User: How does an antibody grip a site where positively charged side chains crowd around a hydrophobic patch and an exposed strand edge? My target is the cytotoxic translational repressor of a toxin-antitoxin stability system from Methanosarcinales.

Target: MSYDVLIERNAIREIKKFPKHDIQRIKETLKKLPDFPTGLDVKKLAGTRNIYRVRAGDYRILVELEINTLKVFSVIHRKQAYK

Starting antibody Fv: VH: EVQLVESGGGLIQPGGSLRLSCVVSGFTSDLDDMSWIRQAPGKGLEWVSVIILGVFIYYADSVKGRFTISRDSSQNTLYLQMNSLRAEDTAVYYCARDDGRFDAWGQGTLVTVSS VL: DIQMTQSPSPLSASVGDRVTITCQASQDIGNMLNWYQQKPGKAPKLLIHDADTLQAGVPSRFSGSGSGTDFTFTISSLQPEDIATYYCQQYSYSKATFGGGTKVEIK

Here is the predicted structure of the unmutated complex.
């Protein structure tokens, strides 16, 4: 079973601001999201019902898990993720 | 200044196939964020397909499984392969740059699907 | 998918009138809504993005407002060259959706 992946436009804009080599690594991780959580470094965010972070090098892809849908709503640097 | 020129439209019978091309000119384009939008004669605008970040490809339900979006960045060309065409696919097809807003459009290419 | 309901359609008004077009989204889209003008035989032209931000070169008689699910597009004083069809478009997710359009005519 695979998920339908939806990406919010704000997340796309965040991604485009990163250095090119980081963008490419993030894209490679994004390609794997339909098979979530298989082959991904996933952690559920404490205090949430359905929000997860997926590691892409120094970046965290934040997703909301719905029925058959993963919604990517943010991509941030790991230092900013723990503020 | 970005210019977009669609081509490949024409008259085709139901069940046929066409490939539309959109040549992008202007300074830099990697075609990572592009959409196809169509408009049936006398009707409103309908989004058809998008490439986002060069990674995500989405289709309107009305064309999923029949249409395929693709690109050749070395020729600055976006494509829409249309298979199993139906009368309701008759429309002017536009390509557009897509960063959430469509701020650059081609002039469109007409596809007519009729016996 | 997010549905966009646009009204009125069509709309007749006199030169100089204030024209108001509304769009309603089937779910909360924040401010991620754009407005387009399309004249016969031409590609659409982006007028307003992000609900209320005018594109460069767009006359100030055009404006937009709203957030969430309810959005308004206004022409403060209709001019003859404003005869066109106007569309709203949401973009909160990867798939765009257009409203059905509002054809503005001079009566």
């Amino acid at each position: 079973m695979s998920y339908d992946v939806l990406i919010e436009r704000n997340a796309i804009r965040e991604i485009k601001k990163f250095p090119k080599h980081d963008i490419q690594r993030i894209k490679e991780t994004l390609k794997k999201l339909p098979d979530f959580p298989t082959g991904l470094d996933v952690k559920k965010l404490a205090g949430t019902r359905n929000i997860y972070r997926v590691r892409a090098g120094d970046y965290r892809i934040l997703v909301e898990l719905e029925i058959n849908t993963l919604k990517v709503f943010s991509v941030i640097h790991r230092k900013q993720a723990y503020k | 200044e970005v210019q977009l020129v669609e081509s490949g439209g024409g008259l085709i019978q139901p069940g046929g196939s066409l490939r539309l091309s959109c040549v992008v000119s202007g300074f830099t384009s990697d075609l990572d964020d592009m959409s196809w939008i169509r408009q049936a004669p006398g009707k409103g605008l309908e989004w058809v397909s998008v490439i986002i970040l060069g990674v995500f490809i989405y289709y309107a339900d009305s064309v999923k499984g029949r249409f395929t979006i693709s690109r050749d960045s070395s020729q600055n060309t976006l494509y829409l392969q249309m298979n199993s065409l139906r009368a309701e696919d008759t429309a002017v097809y536009y390509c557009a740059r897509d960063d959430g807003r469509f701020d650059a459009w081609g002039q469109g290419t007409l596809v007519t699907v009729s016996s | 998918d997010i549905q966009m309901t646009q009204s009125p359609s069509p709309l007749s008004a006199s030169v100089g009138d204030r024209v108001t077009i509304t769009c309603q989204a089937s779910q909360d889209i924040g401010n991620m809504l754009n407005w387009y003008q399309q004249k016969p035989g031409k590609a659409p032209k982006l007028l307003i993005h992000d609900a209320d931000t005018l594109q460069a070169g767009v006359p100030s008689r055009f404006s937009g407002s709203g957030s969430g699910t309810d959005f308004t597009f206004t022409i403060s004083s209709l001019q003859p060259e404003d005869i066109a069809t106007y569309y709203c478009q949401q973009y909160s997710y990867s798939k765009a959706t257009f409203g059905g359009g509002t054809k503005v005519e001079i009566k």

Reply: It has to cover nonpolar surface without stranding charges or backbone groups away from water. The structures and binding effects discussed here are all computed, and would need experiments to confirm them. Numbering is sequential along each chain. Binder residues are marked heavy or light; all others belong to the target.

User: Heavy F56, in CDR-H2, rests against target V5, I7 and L30. Could heavy F56M give the binder a tighter hold?

Reply: No, the predicted hold stays similar. Methionine keeps I7 and L30 but loses V5, so a flexible hydrophobe seems an adequate substitute. The starting design remains the current lead, since only improvements carry forward.

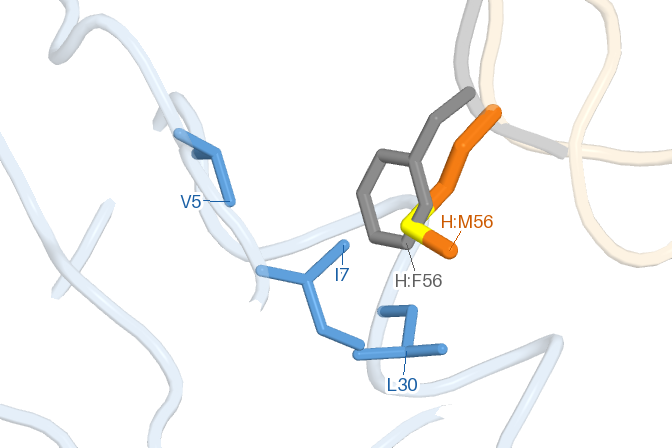
Heavy F56M, with the old side chain gray, the new one orange, and target V5, I7 and L30 blue. These views use one predicted model apiece and draw its polar contacts as dashes; a bond that most other predictions lack is treated as absent in the text.

User: Heavy D99, in CDR-H3, only grazes R9 and R13. Describe the change in predicted affinity from heavy D99N.

Reply: Predicted affinity holds steady. Asparagine hydrogen-bonds to K16, while light Y93 loses contact with K71. The original charge apparently contributes little.

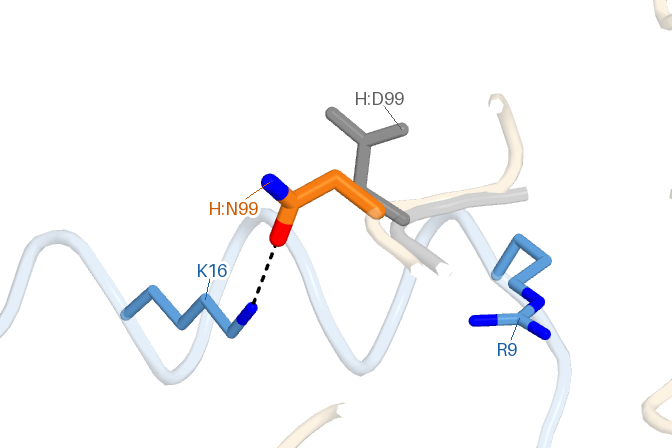
Heavy D99N with target R9 and K16.

User: Light M32, in CDR-L1, brushes N10. Is it true, as my colleague thinks, that light M32Q binds more poorly than the current lead?

Reply: No, predicted binding is comparable. Glutamine only skims R9 and N10, probably too peripheral for its polarity to matter.

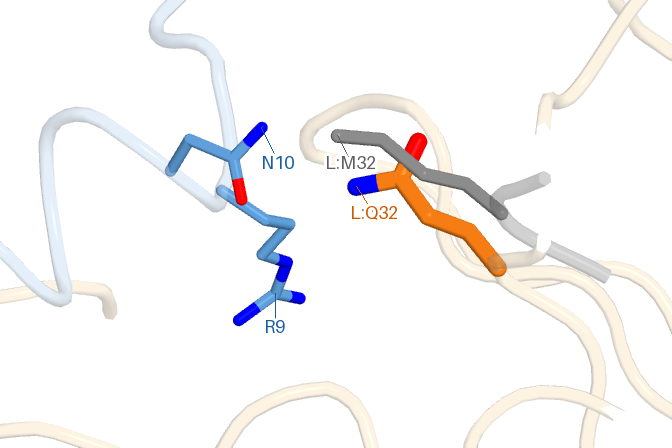
Light M32Q with target R9 and N10.

User: Heavy F56 covers V5, I7 and L30, while light S92, in CDR-L3, scarcely reaches E8 and R9. I'm worried heavy F56R/light S92K might wreck binding. Should I be?

Reply: No, it seems to leave predicted binding alone. The lysine forms a salt bridge with E8 and a backbone hydrogen bond with R9, while the arginine retains only I7. Gains and losses may cancel, but this trial cannot separate them.

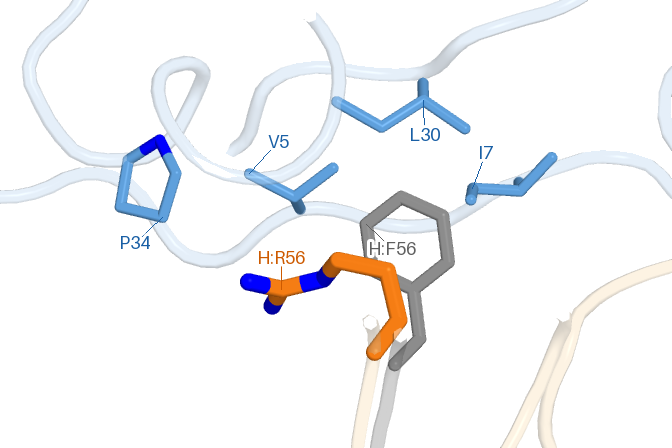
Heavy F56R with target V5, I7, L30 and P34.

User: Heavy I52, in CDR-H2, sits against I12. Could heavy I52W tighten the hold?

Reply: No, the predicted hold is far looser. Tryptophan reaches both R9 and I12, but heavy L53 loses its packing against K16, heavy V55 against K27, and light Y93 against E8. Despite new polar contacts elsewhere, the bulky ring probably disturbs a close fit.

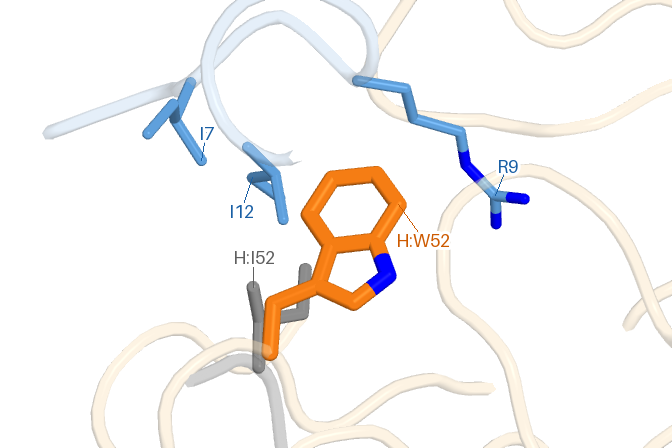
Heavy I52W with target I7, R9 and I12.

User: Heavy G100, in CDR-H3, makes only glancing contact with R9. Describe how heavy G100N changes predicted affinity.

Reply: It holds steady. Asparagine lies against R9 and hydrogen-bonds to it, but the heavy L53 backbone loses its bond to K27, possibly offsetting the gain.

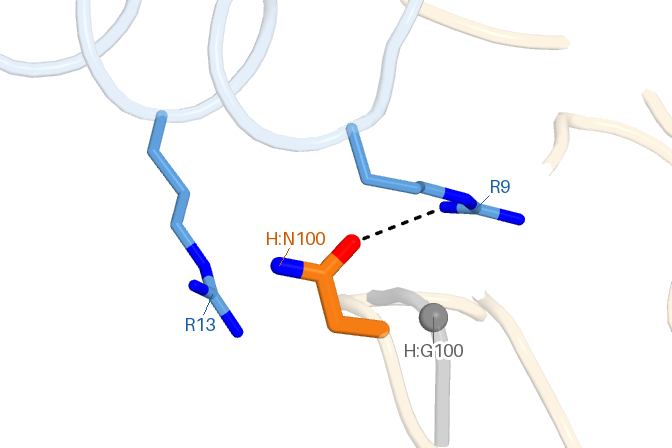
Heavy G100N with target R9 and R13.

User: Heavy Y58, in CDR-H2, hydrogen-bonds to the V5 backbone, and light Y91, in CDR-L3, leans on R9. My colleague expects heavy Y58M/light Y91W to bind more poorly. Do you agree?

Reply: Yes, the prediction sides with your colleague. Tryptophan contacts R9 and R13, but methionine lacks the hydroxyl that bonds to V5, and light S94 loses its bond to I7. Weaker attachment along the target strand may be the cause, though neither replacement is tested alone.

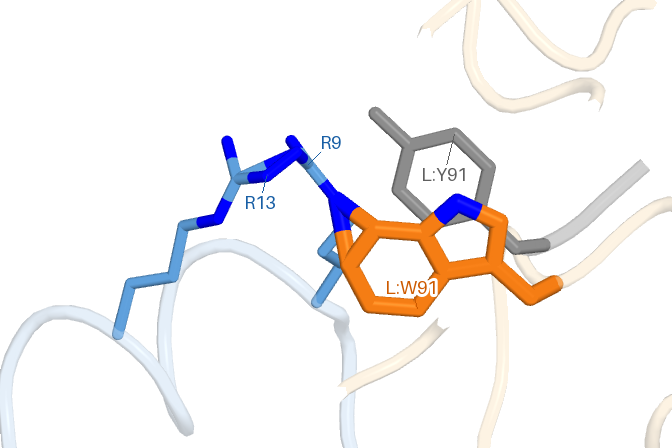
Light Y91W with target R9 and R13.

User: Light M32 hardly meets N10, and light S92 just grazes E8 and R9. Should I worry that light M32R/S92F might wreck binding?

Reply: No, it is predicted to enhance binding, and this becomes the current lead. Phenylalanine lies against E8 and makes a backbone hydrogen bond with R9, while arginine only brushes N10. Elsewhere, heavy D30 and heavy L31 gain contacts, and heavy D32 loses its salt bridge to K27. Added packing near the strand is a plausible reason, but the credit belongs to the pair.

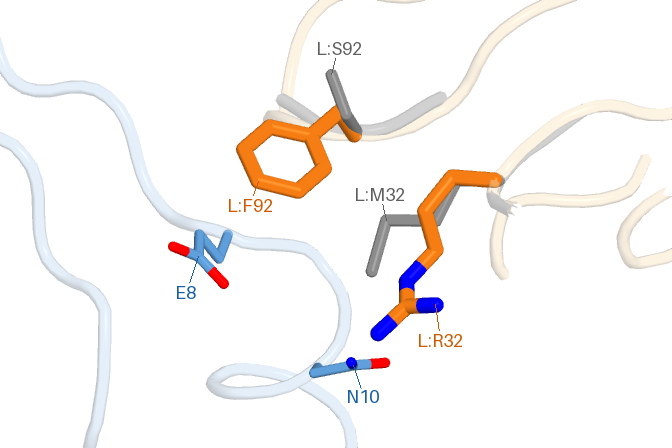
Light M32R/S92F with target E8 and N10.

User: Heavy I52 touches I12. Heavy L53 nestles among I12, I15, K16 and K27, its backbone bonding to K27. Could heavy I52F/L53S give a tighter hold?

Reply: No, the modelled hold is far looser. Phenylalanine contacts R9 and I12, but serine scarcely reaches K16. The pair probably strips away hydrophobic packing while crowding heavy position 52, as tryptophan may do.

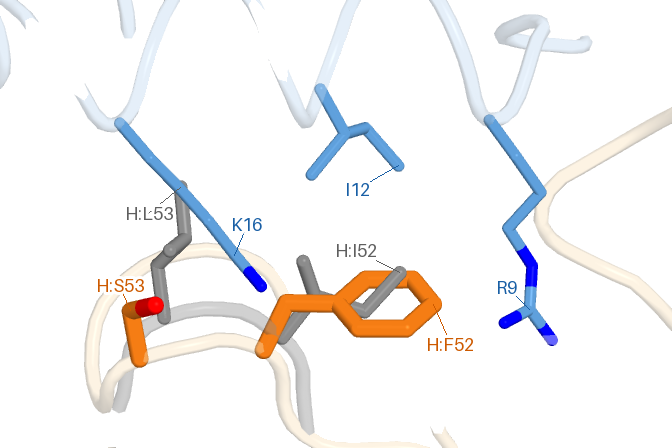
Heavy I52F/L53S with target R9, I12 and K16, the old binder laid onto the new pose.

User: Heavy D33, in CDR-H1, forms salt bridges with R9 and K16. Describe the effect of heavy D33E on predicted affinity.

Reply: Predicted affinity holds steady. Glutamate loses both bridges and only skims I12 and K16. The contacts don't explain why that costs so little.

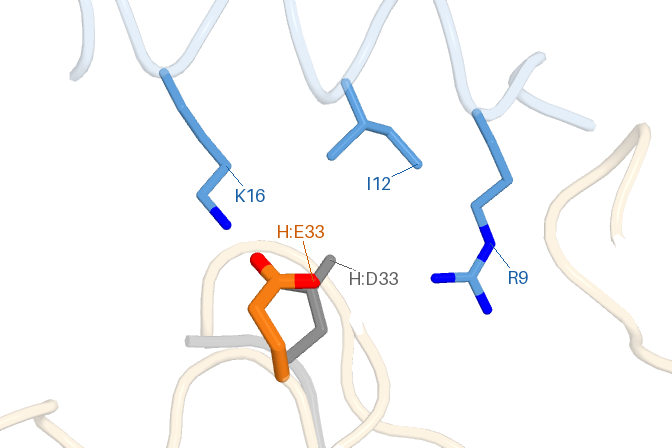
Heavy D33E with target R9, I12 and K16.

User: Light Y93, in CDR-L3, lies across L6, E8 and K71. Is my colleague right that light Y93K binds more poorly than the current lead?

Reply: Yes, predicted binding is weaker. Lysine gives up that packing and merely brushes R9. Losing the broad ring probably matters, and a positive charge may be unwelcome near K71.

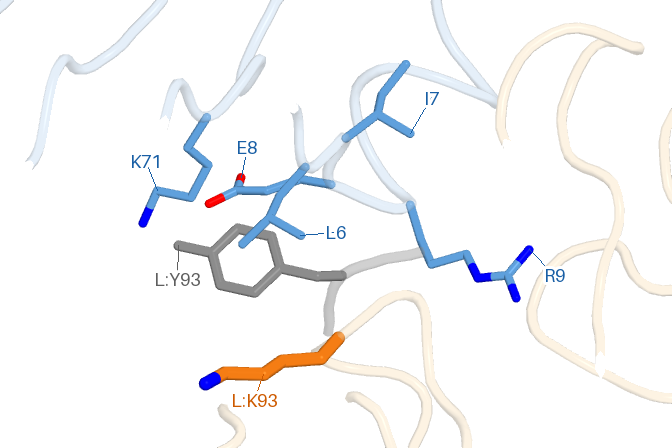
Light Y93K with target L6, I7, E8, R9 and K71.

User: Light S94, in the same loop, hydrogen-bonds through its backbone to I7 and R9. I'm worried light S94V might wreck binding. Should I be?

Reply: No, binding is expected to improve, and the replacement joins the current lead. Valine keeps both bonds and adds packing against I7, R9 and I12, while light K95 now meets L6. Its small branched side chain likely covers nonpolar surface without upsetting the backbone pairing.

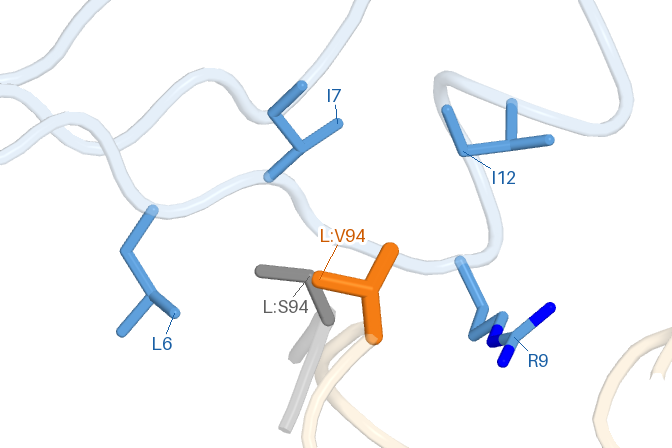
Light S94V with target L6, I7, R9 and I12.

User: In CDR-H2, heavy V55 touches K27 and K31, and heavy F56 now touches both of those and L30. Could heavy V55S/F56L tighten the hold?

Reply: No, the computed hold stays similar. Serine hydrogen-bonds to both lysines, and leucine keeps the ring's partners. Heavy Y58 loses its bond to V5 but gains packing against I7. These exchanges may roughly balance.

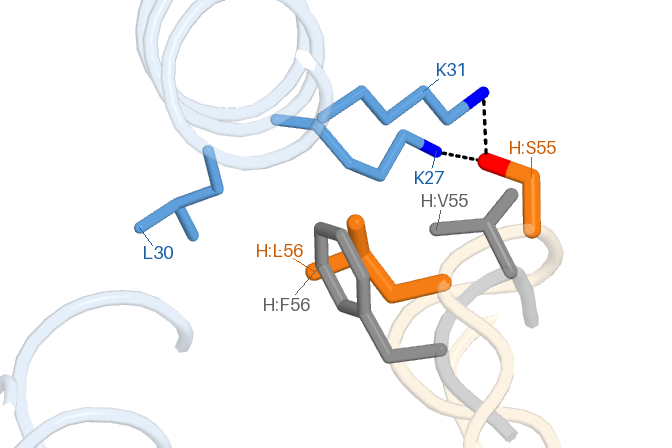
Heavy V55S/F56L with target K27, L30 and K31.

User: Heavy G54, also in CDR-H2, has no lasting contact with the target. Describe the change in predicted affinity from heavy G54F.

Reply: It holds steady. The ring finds no stable partner either, which probably explains why it adds nothing.

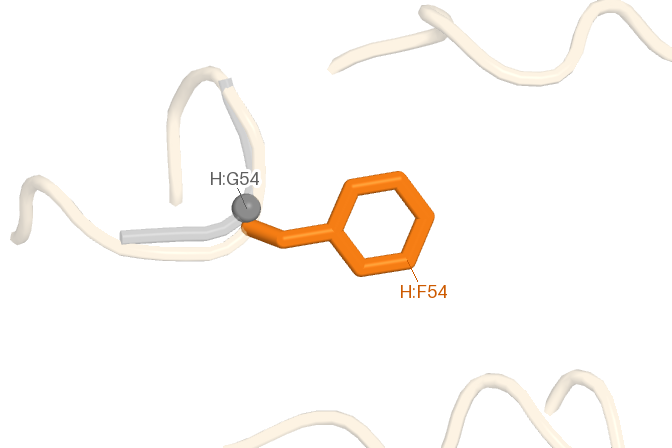
Heavy G54F, with no target residue close enough to draw.

User: Heavy G54 stays clear of the target, and heavy G100 grazes R9. My colleague thinks heavy G54F/G100D binds more poorly. What is your opinion?

Reply: Your colleague is right, according to the prediction. Aspartate forms a salt bridge with R13, the ring remains unengaged, and heavy L53 loses I12. Heavy G54F alone loses that same contact harmlessly, which points to the aspartate, at least in this combination. Since asparagine is tolerated there, extra charge beside heavy D98 and heavy D99 might be the trouble, but the contacts don't settle it.

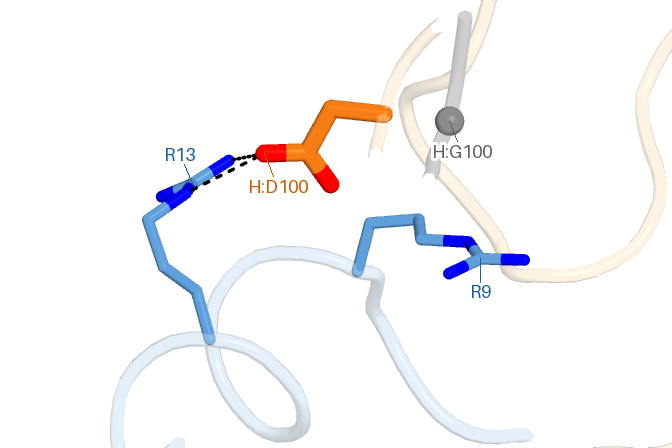
Heavy G100D with target R9 and R13.

User: Which design comes out best overall?

Reply: The one carrying light M32R/S92F/S94V, with the heavy chain unchanged. It is predicted to bind far better than the start, and its interface is modelled with confidence.

Final design: VH: EVQLVESGGGLIQPGGSLRLSCVVSGFTSDLDDMSWIRQAPGKGLEWVSVIILGVFIYYADSVKGRFTISRDSSQNTLYLQMNSLRAEDTAVYYCARDDGRFDAWGQGTLVTVSS VL: DIQMTQSPSPLSASVGDRVTITCQASQDIGNRLNWYQQKPGKAPKLLIHDADTLQAGVPSRFSGSGSGTDFTFTISSLQPEDIATYYCQQYFYVKATFGGGTKVEIK

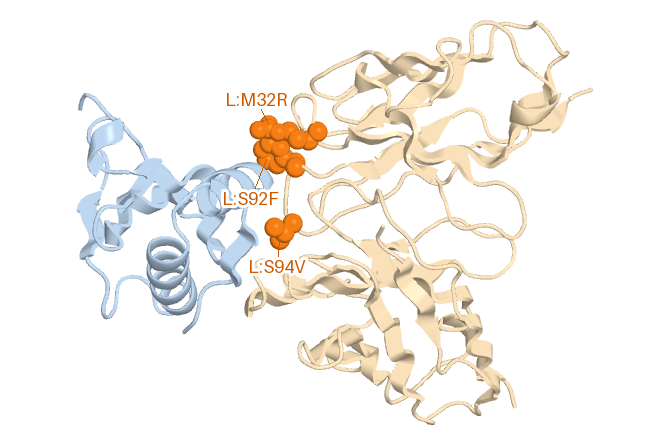
The final complex, with the target pale blue, the binder pale orange, and side chains that differ from the start as orange spheres.

User: So what does this target want from a binder?

Reply: The predictions favor backbone hydrogen bonds along the target's V5 to R9 stretch, reinforced by packing. That means a small branched hydrophobe at light 94, an aromatic ring at light 93, and probably another at light 92, tested only alongside light R32. The tyrosines at heavy 58 and light 91 look worth keeping.

Against the helices, they favor aliphatic side chains at heavy 52 and 53, covering I12, I15 and the stems of nearby lysines. Heavy 55 and 56 are more permissive. Heavy D33 and heavy D98 pair with K16 and R9, although heavy 33 tolerates glutamate.

The predictions argue against bulky rings at heavy 52, lysine at light 93, and probably serine at heavy 53 or aspartate at heavy 100. Even on this positively charged site, they favor well-fitted packing over simply adding salt bridges.